A protein surface that mixes charged and greasy side chains poses a particular problem: a partner must cover the nonpolar patches without stranding polar groups that were content in water. The site considered here, on a bacterial VOC family protein, was of this kind. A helix presented valine, leucine and glycine between a lysine and an arginine, while a nearby strand and loops offered methionine, cysteine and tryptophan among polar neighbours. The binder was a nanobody. All structures and outcomes described here were computed, and none was measured in an assay.

Target sequence: MAIVNTAKITPFLWFEKDGREAAEYYTSIFPGSRILSDNGMVTNFELSGQRMAILTAGPHHPFNDAISFYVDCRDQEEVDRYWDRFIDDGGTESMCGWLQDRYGVRWQLIPQALIRLTNDPDPARAKRVVGAMLRMKRIVVRDLEQAYKDPS

Starting nanobody sequence: QVQLQESGGGLVQAGGSLRLSCAASGNISSFLVVGWYRQAPGKEREFVAGILGERSTFYADSVKGRFTISRDNAKNTVYLQMNSLKPEDTAVYYCAVSRKLGLYNPDYYDYWGQGTQVTVSS

Folding the sequences together gives this model.
């Protein structure tokens, strides 16, 4: 028997149009995702356990870089799978693991290695990893690990 | 619109020093990235130095230890101190600024200066 989980805080996205279609798109990408309800204006859904909502209400509030969805990717395979999906579906690459999808929503696809290596207590190692990341669009874990190891 | 104007270029002998300045018509503190690029004849424009945010500095390997980038937000100016200059440093030097996260990618810079020639004689 399912227990209903009620989130206290729900990201609520303003869409110009096609909010139900967008929710279906996102739920097709992330595991453990589903549409909860849709009344034509508000679409409620879950993305991997995160409660989400879309308001479809015209072109008045475009997305920008001020808010993004951070995806915790286990490894390079997960980064590549989500990155390729978003880009192949009409998204646009940006730097440092950022992209915007075909609706203009901003995503960060970040492997756990980046967080671990940039939080290293040795500031020289952490800075080398940041320097490597600053050269990337899609994050490449092997190149982060190389920068971490190689002081040159 | 922001306009950038480089100055301080010129002819210098190998081993010498120059200080480049880049004066901005707009508030440079509003940009995430400020940087210097250079272009030698027949070559692609290449990254020299950059500041991410207020104080995080990054340098091309070829200039590390010799060049220092700085910014003075009160004067709305970016500087490049170039020491121990080599003939290989001969190029037109451009300053640039961006609100985008893309320090090493020239396509991500929003505004570019006109350039200042630096010539290092052997």
């Amino acid at each position: 028997m399912a227990i209903v989980n009620t989130a206290k805080i729900t990201p609520f996205l303003w869409f110009e149009k096609d909010g139900r279609e967008a929710a279906e798109y996102y739920t097709s990408i992330f595991p453990g995702s589903r549409i909860l309800s849709d009344n034509g204006m508000v679409t409620n859904f879950e993305l991997s356990g995160q409660r989400m909502a879309i308001l479809t209400a015209g072109p008045h509030h475009p997305f920008n870089d001020a808010i993004s969805f951070y995806v915790d990717c286990r490894d390079q395979e997960e980064v590549d799978r989500y990155w390729d999906r978003f880009i192949d579906d009409g998204g646009t690459e940006s730097m440092c693991g950022w992209l915007q999808d075909r609706y203009g929503v901003r995503w960060q696809l970040i492997p756990q290695a980046l967080i671990r290596l940039t939080n290293d207590p040795d500031p020289a190692r952490a800075k080398r990893v940041v320097g490597a990341m600053l050269r990337m669009k899609r994050i490449v874990v092997r190149d982060l690990e190389q920068a971490y190891k190689d002081p040159s | 619109q922001v306009q950038l104007q480089e100055s301080g270029g010129g002819l210098v002998q190998a081993g010498g020093s120059l200080r480049l300045s880049c004066a901005a018509s707009g508030n440079i503190s509003s940009f995430l990235v400020v940087g210097w690029y250079r272009q030698a004849p027949g070559k692609e424009r290449e990254f020299v130095a950059g500041i991410l945010g207020e104080r995080s500095t990054f340098y091309a390997d070829s200039v590390k230890g010799r060049f220092t980038i700085s910014r003075d937000n009160a004067k709305n100016t970016v500087y490049l101190q170039m020491n121990s200059l080599k003939p290989e440093d001969t190029a037109v030097y451009y300053c640039a600024v961006s609100r985008k996260l893309g320090l090493y990618n020239p396509d991500y810079y929003d505004y570019w200066g006109q350039g200042t020639q630096v010539t290092v004689s052997s």

Residues are numbered sequentially along each chain, without an antibody numbering scheme. At the outset, the nanobody's CDR2 addressed the target helix: L52 lay against target L134, F58 covered target K127, V130, G131 and L134, and T57 made a backbone hydrogen bond to target K127. In CDR3, Y104 met target L134 and R135, L101 met target C96, N105 met target M95, and Y108 met target S94 and M95. This sequence was the first reference. Each design was built from the current reference and compared with it, taking its place only if it fared better. All replacements were in the nanobody.

The first design, L101A, was expected to reduce affinity. The CDR3 leucine had rested against target C96, and with alanine the complex could not be modelled reliably. A lone methyl group probably fell short of the nonpolar surface that leucine had reached.

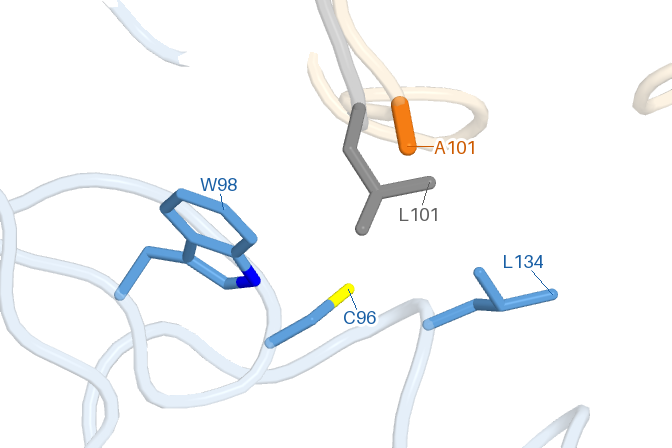
L101A overlaid on the earlier pose near target C96, W98 and L134, with the old side chain gray, the new one orange and target residues blue. Throughout, dashed lines are the polar contacts of just the one model drawn; a bond that most other predictions lack is treated as absent in the text.

L101P, at the same position, came out behind in the prediction and gave no dependable binding geometry. Proline is nonpolar, but its side chain curls back onto the backbone, so it may have both lost the reach to target C96 and constrained the loop.

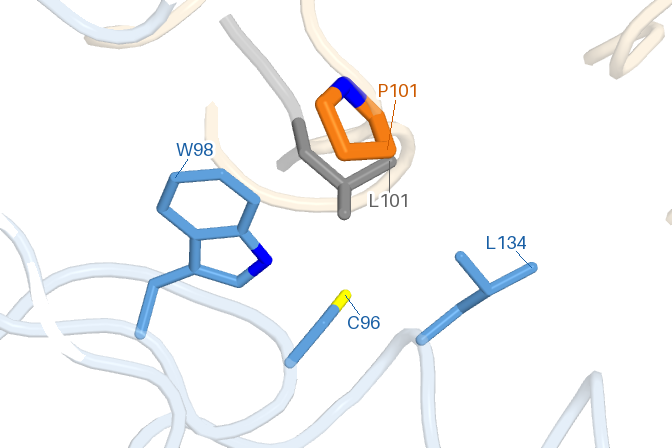
L101P beside target C96, W98 and L134.

The combination L52K/G102H/Y108F was expected to weaken binding. It put a charge where L52 had met target L134, a ring where G102 had grazed target M95, and removed the hydroxyl from Y108, which had lain against target S94 and M95. The nanobody's placement became uncertain. Lysine suits a leucine surface poorly, but the three effects could not be separated.

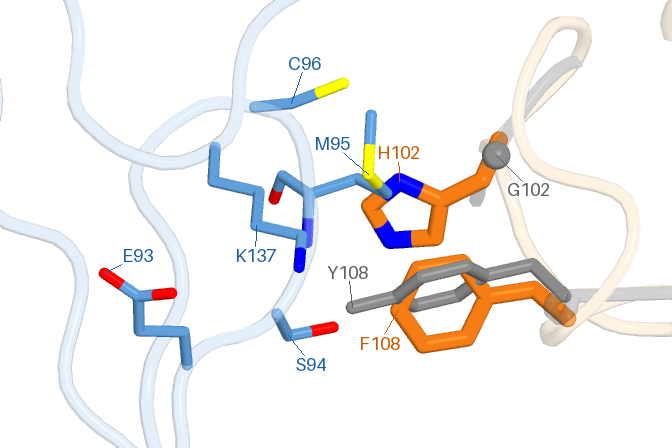
Y108F and G102H overlaid on the earlier pose, with target E93, S94, M95, C96 and K137.

With T57L/L101M/Y104S, predicted affinity fell. The original residues had supplied the backbone hydrogen bond to target K127, the contact with target C96, and an aromatic cover for target L134 and R135. Serine could hardly provide that cover, although with no reliable model the loss could not be assigned to one replacement. The starting sequence remained the reference.

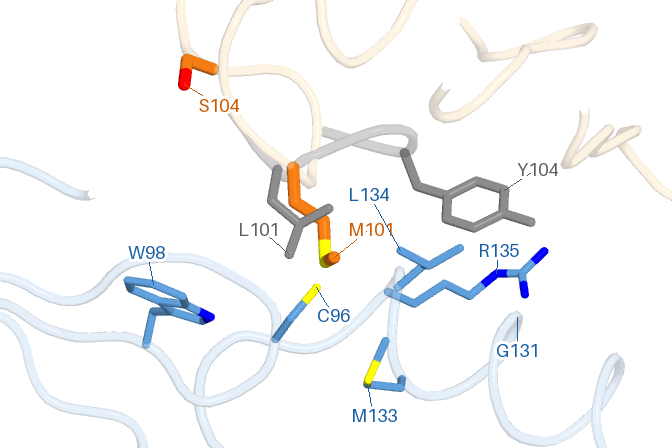
Y104S and L101M overlaid on the earlier pose, with target C96, W98, L134 and R135.

S56L was expected to enhance affinity, and it became the reference. The CDR2 serine had made no lasting contact, whereas leucine reached target K127. Although lysine ends in a charge, its stem is a run of methylene groups, and leucine probably gained by lying against that stem.

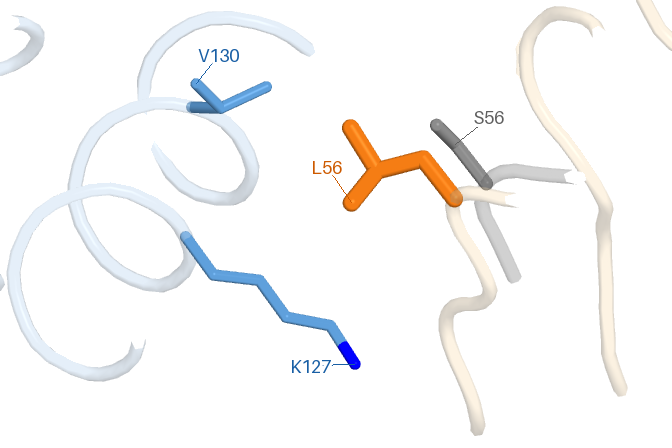
S56L beside target K127 and V130.

Y108G came out far behind in the prediction. Removing the side chain took away the ring that had covered target S94 and M95, and no convincing arrangement of the complex remained. The loss of that surface, perhaps with added looseness in CDR3, was the likely cost.

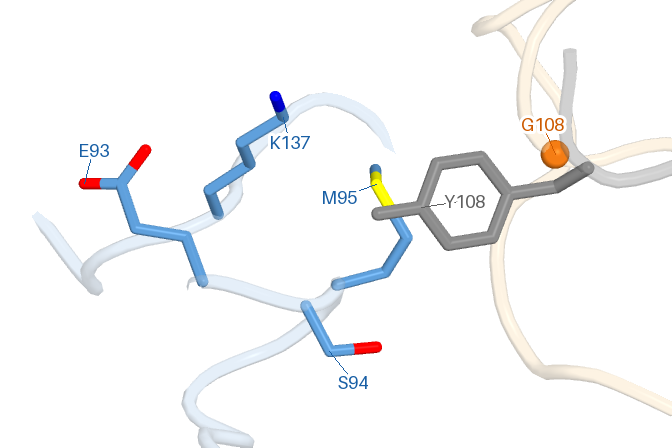
Y108G with target E93, S94, M95 and K137.

For L101I/G102S/Y104E, a large drop in affinity was predicted. The design altered the branching of the residue at target C96, enlarged the glycine near target M95, and exchanged the ring over target L134 and R135 for a carboxylate. Glutamate might in principle pair with arginine, but the model was too uncertain to support such a pair or to identify the harmful change.

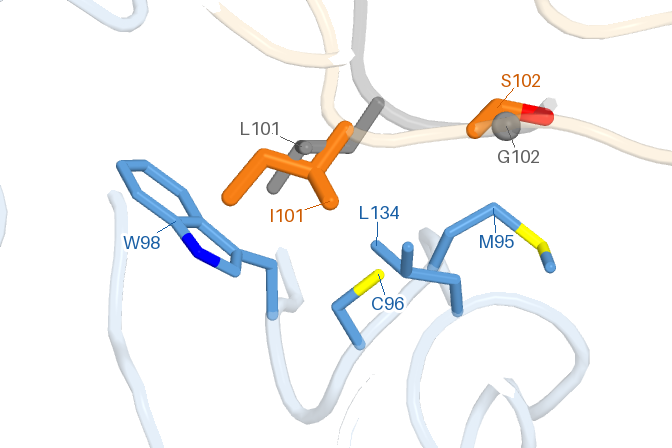
L101I and G102S with target M95, C96, W98 and L134.

F58Y came out ahead in the prediction and was kept. Like phenylalanine, tyrosine lay across target K127, G131 and L134, while the nanobody's L56 lost its contact with K127. The contacts at this stage did not explain the gain. Chemically, the replacement preserved a flat ring, well suited to the opening that a glycine leaves on a helix, and added a hydroxyl at its edge.

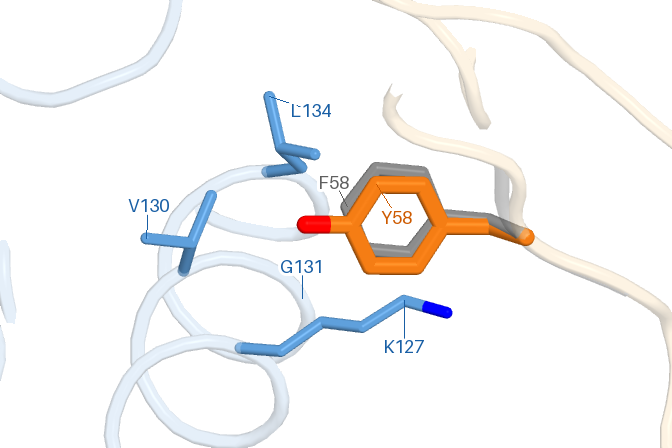
F58Y with target K127, V130, G131 and L134.

The design T57I/K100W/L101F was expected to enhance affinity and became the new reference. I57 retained the hydrogen bond to target K127, which used the nanobody's main chain. K100 had found no steady partner, but tryptophan lay against target D65 and W98, and F101 added target W98 to the existing contact with C96. Broader coverage around the target's tryptophan was a plausible source of the gain, though no replacement was tested alone.

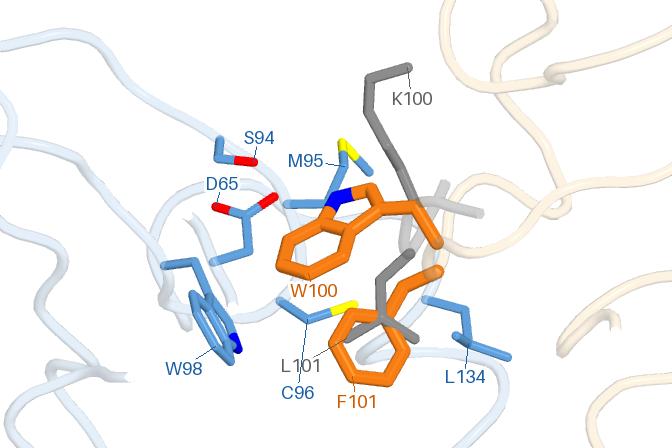
L101F and K100W with target D65, S94, M95, C96, W98 and L134.

S98G/F101M raised predicted affinity, and both replacements were carried forward. Nanobody position 98 made no persistent contact as either serine or glycine. M101 kept both target C96 and W98, so an aromatic ring was evidently not required there, and the nanobody's W100 gained target M95. Glycine and a flexible methionine may together have let CDR3 settle more closely. Methionine's earlier appearance, in the losing T57L/L101M/Y104S, showed how little a combination reveals about any one member.

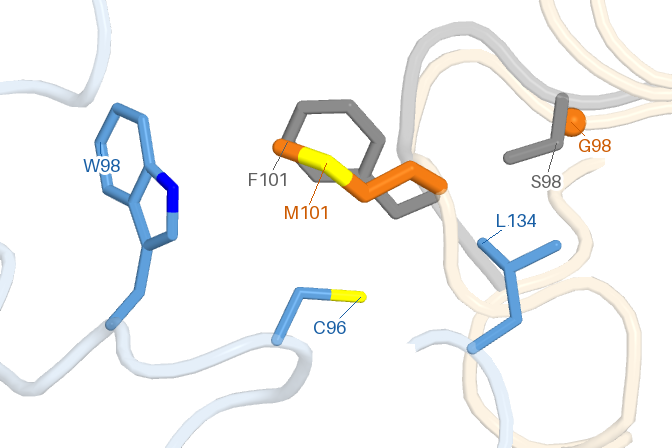
F101M and S98G with target C96, W98 and L134.

I57L/L103A was expected to reduce affinity sharply. In the reference, I57 had bonded to target K127 through its backbone and L103 had only brushed target L134, yet the variant had no well-defined placement. Those contacts did not account for so large an effect. Branching next to the backbone at position 57, or bulk at position 103, may have helped to shape the loops.

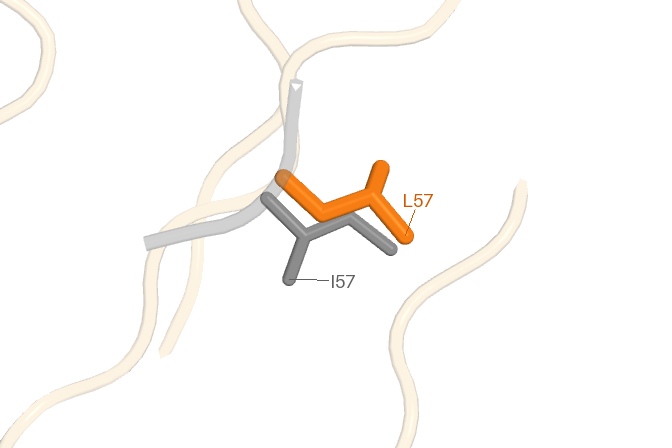
I57L, with no target residue close enough to be drawn.

The prediction put L56F/Y58N/L103I far behind. By this point the reference had L56 back against target K127, and Y58 made a hydrogen bond to that residue's backbone while covering it and target G131 and L134. Asparagine can form hydrogen bonds but lacks tyrosine's reach and broad face. That may have contributed, as may the reshaping at positions 56 and 103, but the variant yielded no trustworthy model.

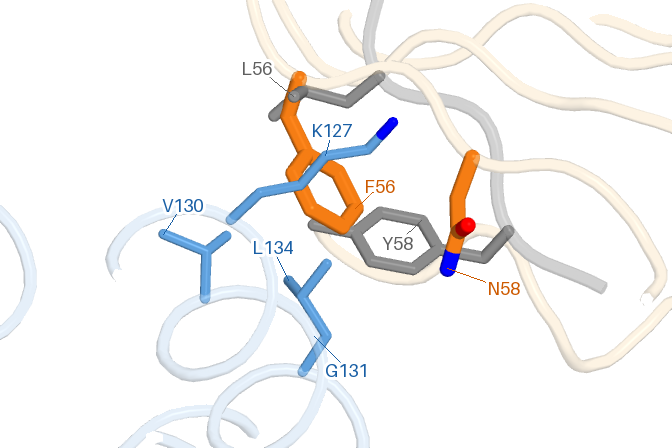
L56F and Y58N with target K127, V130, G131 and L134.

L52F/W100F came out ahead in the prediction and took over as the reference. Where L52 had met target L134, phenylalanine covered both L134 and V130. F100 kept tryptophan's partners, target D65, M95 and W98, and added S94, while the nanobody's Y58 gained a hydrogen bond to the backbone of target G131. One side chain grew and the other shrank, which suggested a better overall fit, with the share of each unresolved.

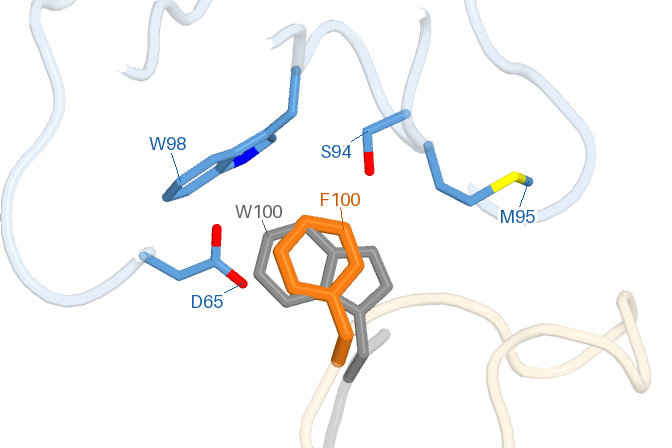
W100F with target D65, S94, M95 and W98.

A steep loss of affinity was predicted for Y58G/Y108R. Glycine removed the ring that had covered target K127, G131 and L134, along with its hydrogen bonds to the helix backbone. Arginine put a charge where Y108 had rested on target M95. With both parts of the interface disturbed, the nanobody could not be placed with any assurance.

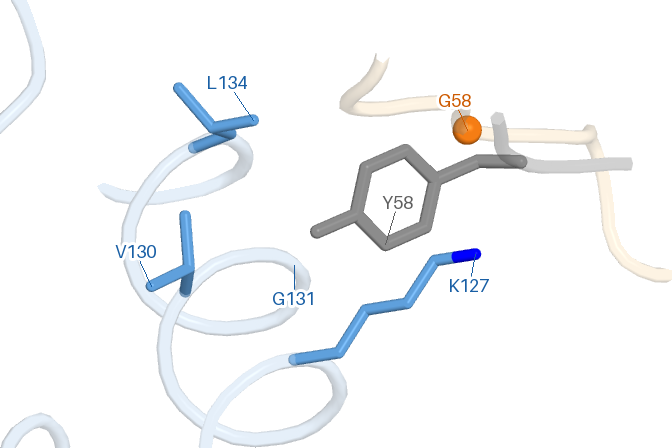
Y58G with target K127, V130, G131 and L134.

L56T/I57L/F100I was expected to reduce affinity greatly. Here the contacts could be followed. T56 still met target K127 but lost V130, which leucine had also reached, and L57 kept the backbone hydrogen bond. Of phenylalanine's partners, target D65, S94, M95 and W98, I100 retained only M95. The nanobody's Y108 picked up target K137, apparently too little to offset the shrunken coverage.

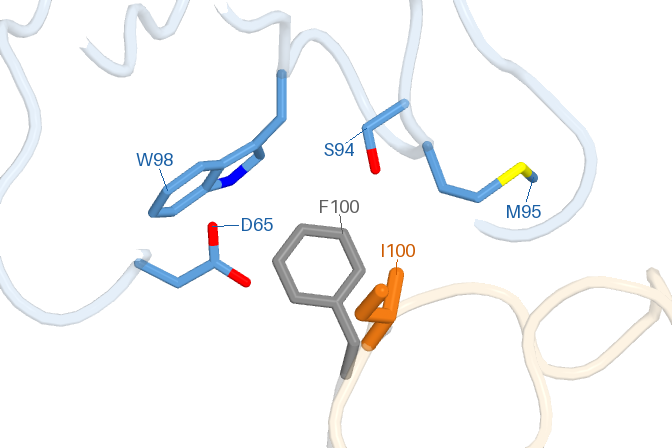
F100I with target D65, S94, M95 and W98.

L56A/Y58F came out well behind in the prediction, by a large margin. Alanine lost leucine's hold on target K127 and V130. F58 still lay over target K127, G131 and L134, but the hydrogen bonds to the backbone of K127 and G131 were gone, implicating the missing hydroxyl. The design reversed much of what S56L and F58Y had introduced separately, so both losses probably counted.

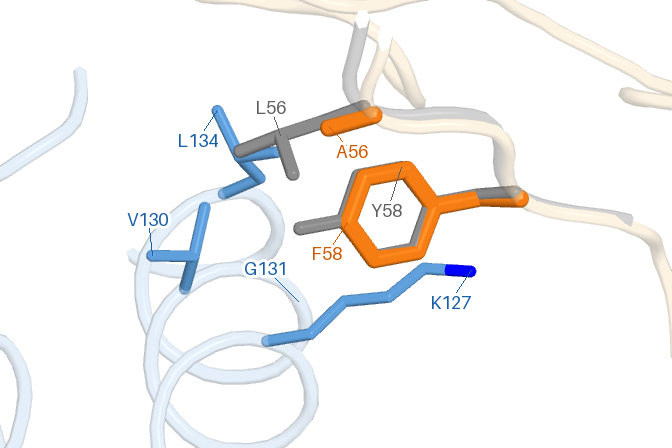
Y58F and L56A with target K127, V130, G131 and L134.

With F52I/F100Y, predicted affinity dropped heavily, and the binding geometry became unclear. Isoleucine offered less reach than the ring that had spanned target V130 and L134. Tyrosine added a hydroxyl to the ring lying among target D65, S94, M95 and W98, where it may have lacked a partner. Either could have been responsible.

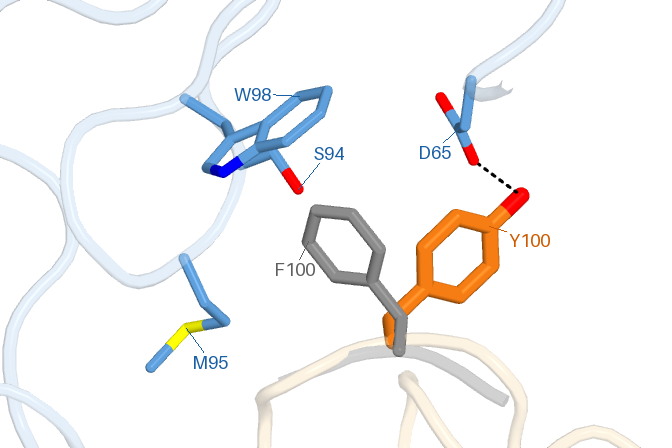
F100Y with target D65, S94, M95 and W98.

F52D was expected to weaken binding severely. It put a short, charged side chain in place of the ring over target V130 and L134, and no credible complex emerged. Neither target side chain could compensate a carboxylate for lost water, an interpretation consistent with the earlier setback that included lysine at this position.

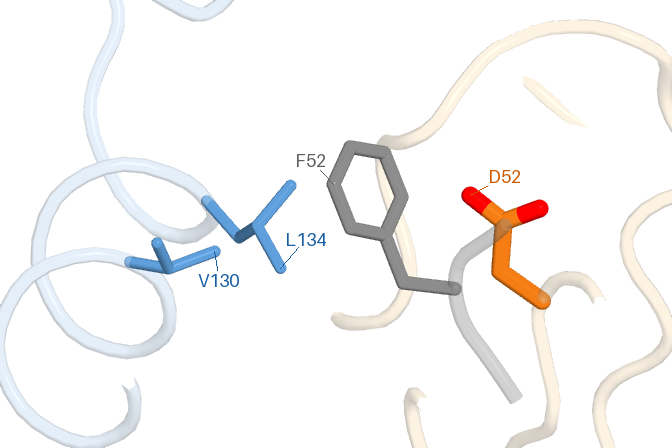
F52D overlaid on the earlier pose, with target V130 and L134.

The best design overall was therefore the reference established by L52F/W100F. It differed from the start by L52F/S56L/T57I/F58Y/S98G/K100F/L101M, came out far ahead of it in the prediction, and had a confidently modelled interface.

Final nanobody sequence: QVQLQESGGGLVQAGGSLRLSCAASGNISSFLVVGWYRQAPGKEREFVAGIFGERLIYYADSVKGRFTISRDNAKNTVYLQMNSLKPEDTAVYYCAVGRFMGLYNPDYYDYWGQGTQVTVSS

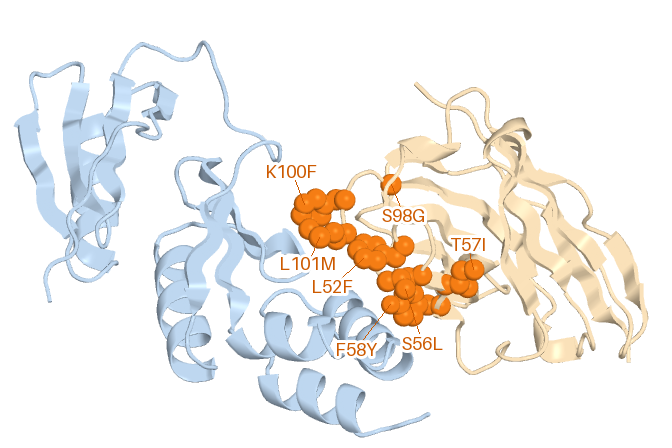
The whole final complex, with the target pale blue, the nanobody pale orange and the side chains that differ from the start as orange spheres.

The predictions favored a binder that covered both parts of this site with largely nonpolar side chains. On the helix, they favored phenylalanine at nanobody position 52 over target V130 and L134, and leucine at 56 against target K127 and V130. Tyrosine at 58 supplied both a flat face and hydrogen bonds to the backbone of target K127 and G131. Isoleucine at 57 contributed through its main chain, and the nanobody's L103 and Y104 closed over target L134, with Y104 also reaching R135.

Around the strand, the predictions favored phenylalanine at nanobody position 100 against target D65, S94, M95 and W98, and a long nonpolar side chain such as methionine at 101 against target C96 and W98. The nanobody's N105 and Y108 covered target M95. The clearest things to avoid were aspartate at position 52, alanine or proline at 101, and glycine at 108. Leucine at 57, loss of tyrosine at 58 or 104, and isoleucine or tyrosine at 100 appeared only in losing combinations, and so carried a less certain warning. Despite the target's charged residues, the modelled interface rested on close-fitting nonpolar surfaces and well-placed hydrogen bonds involving the backbone.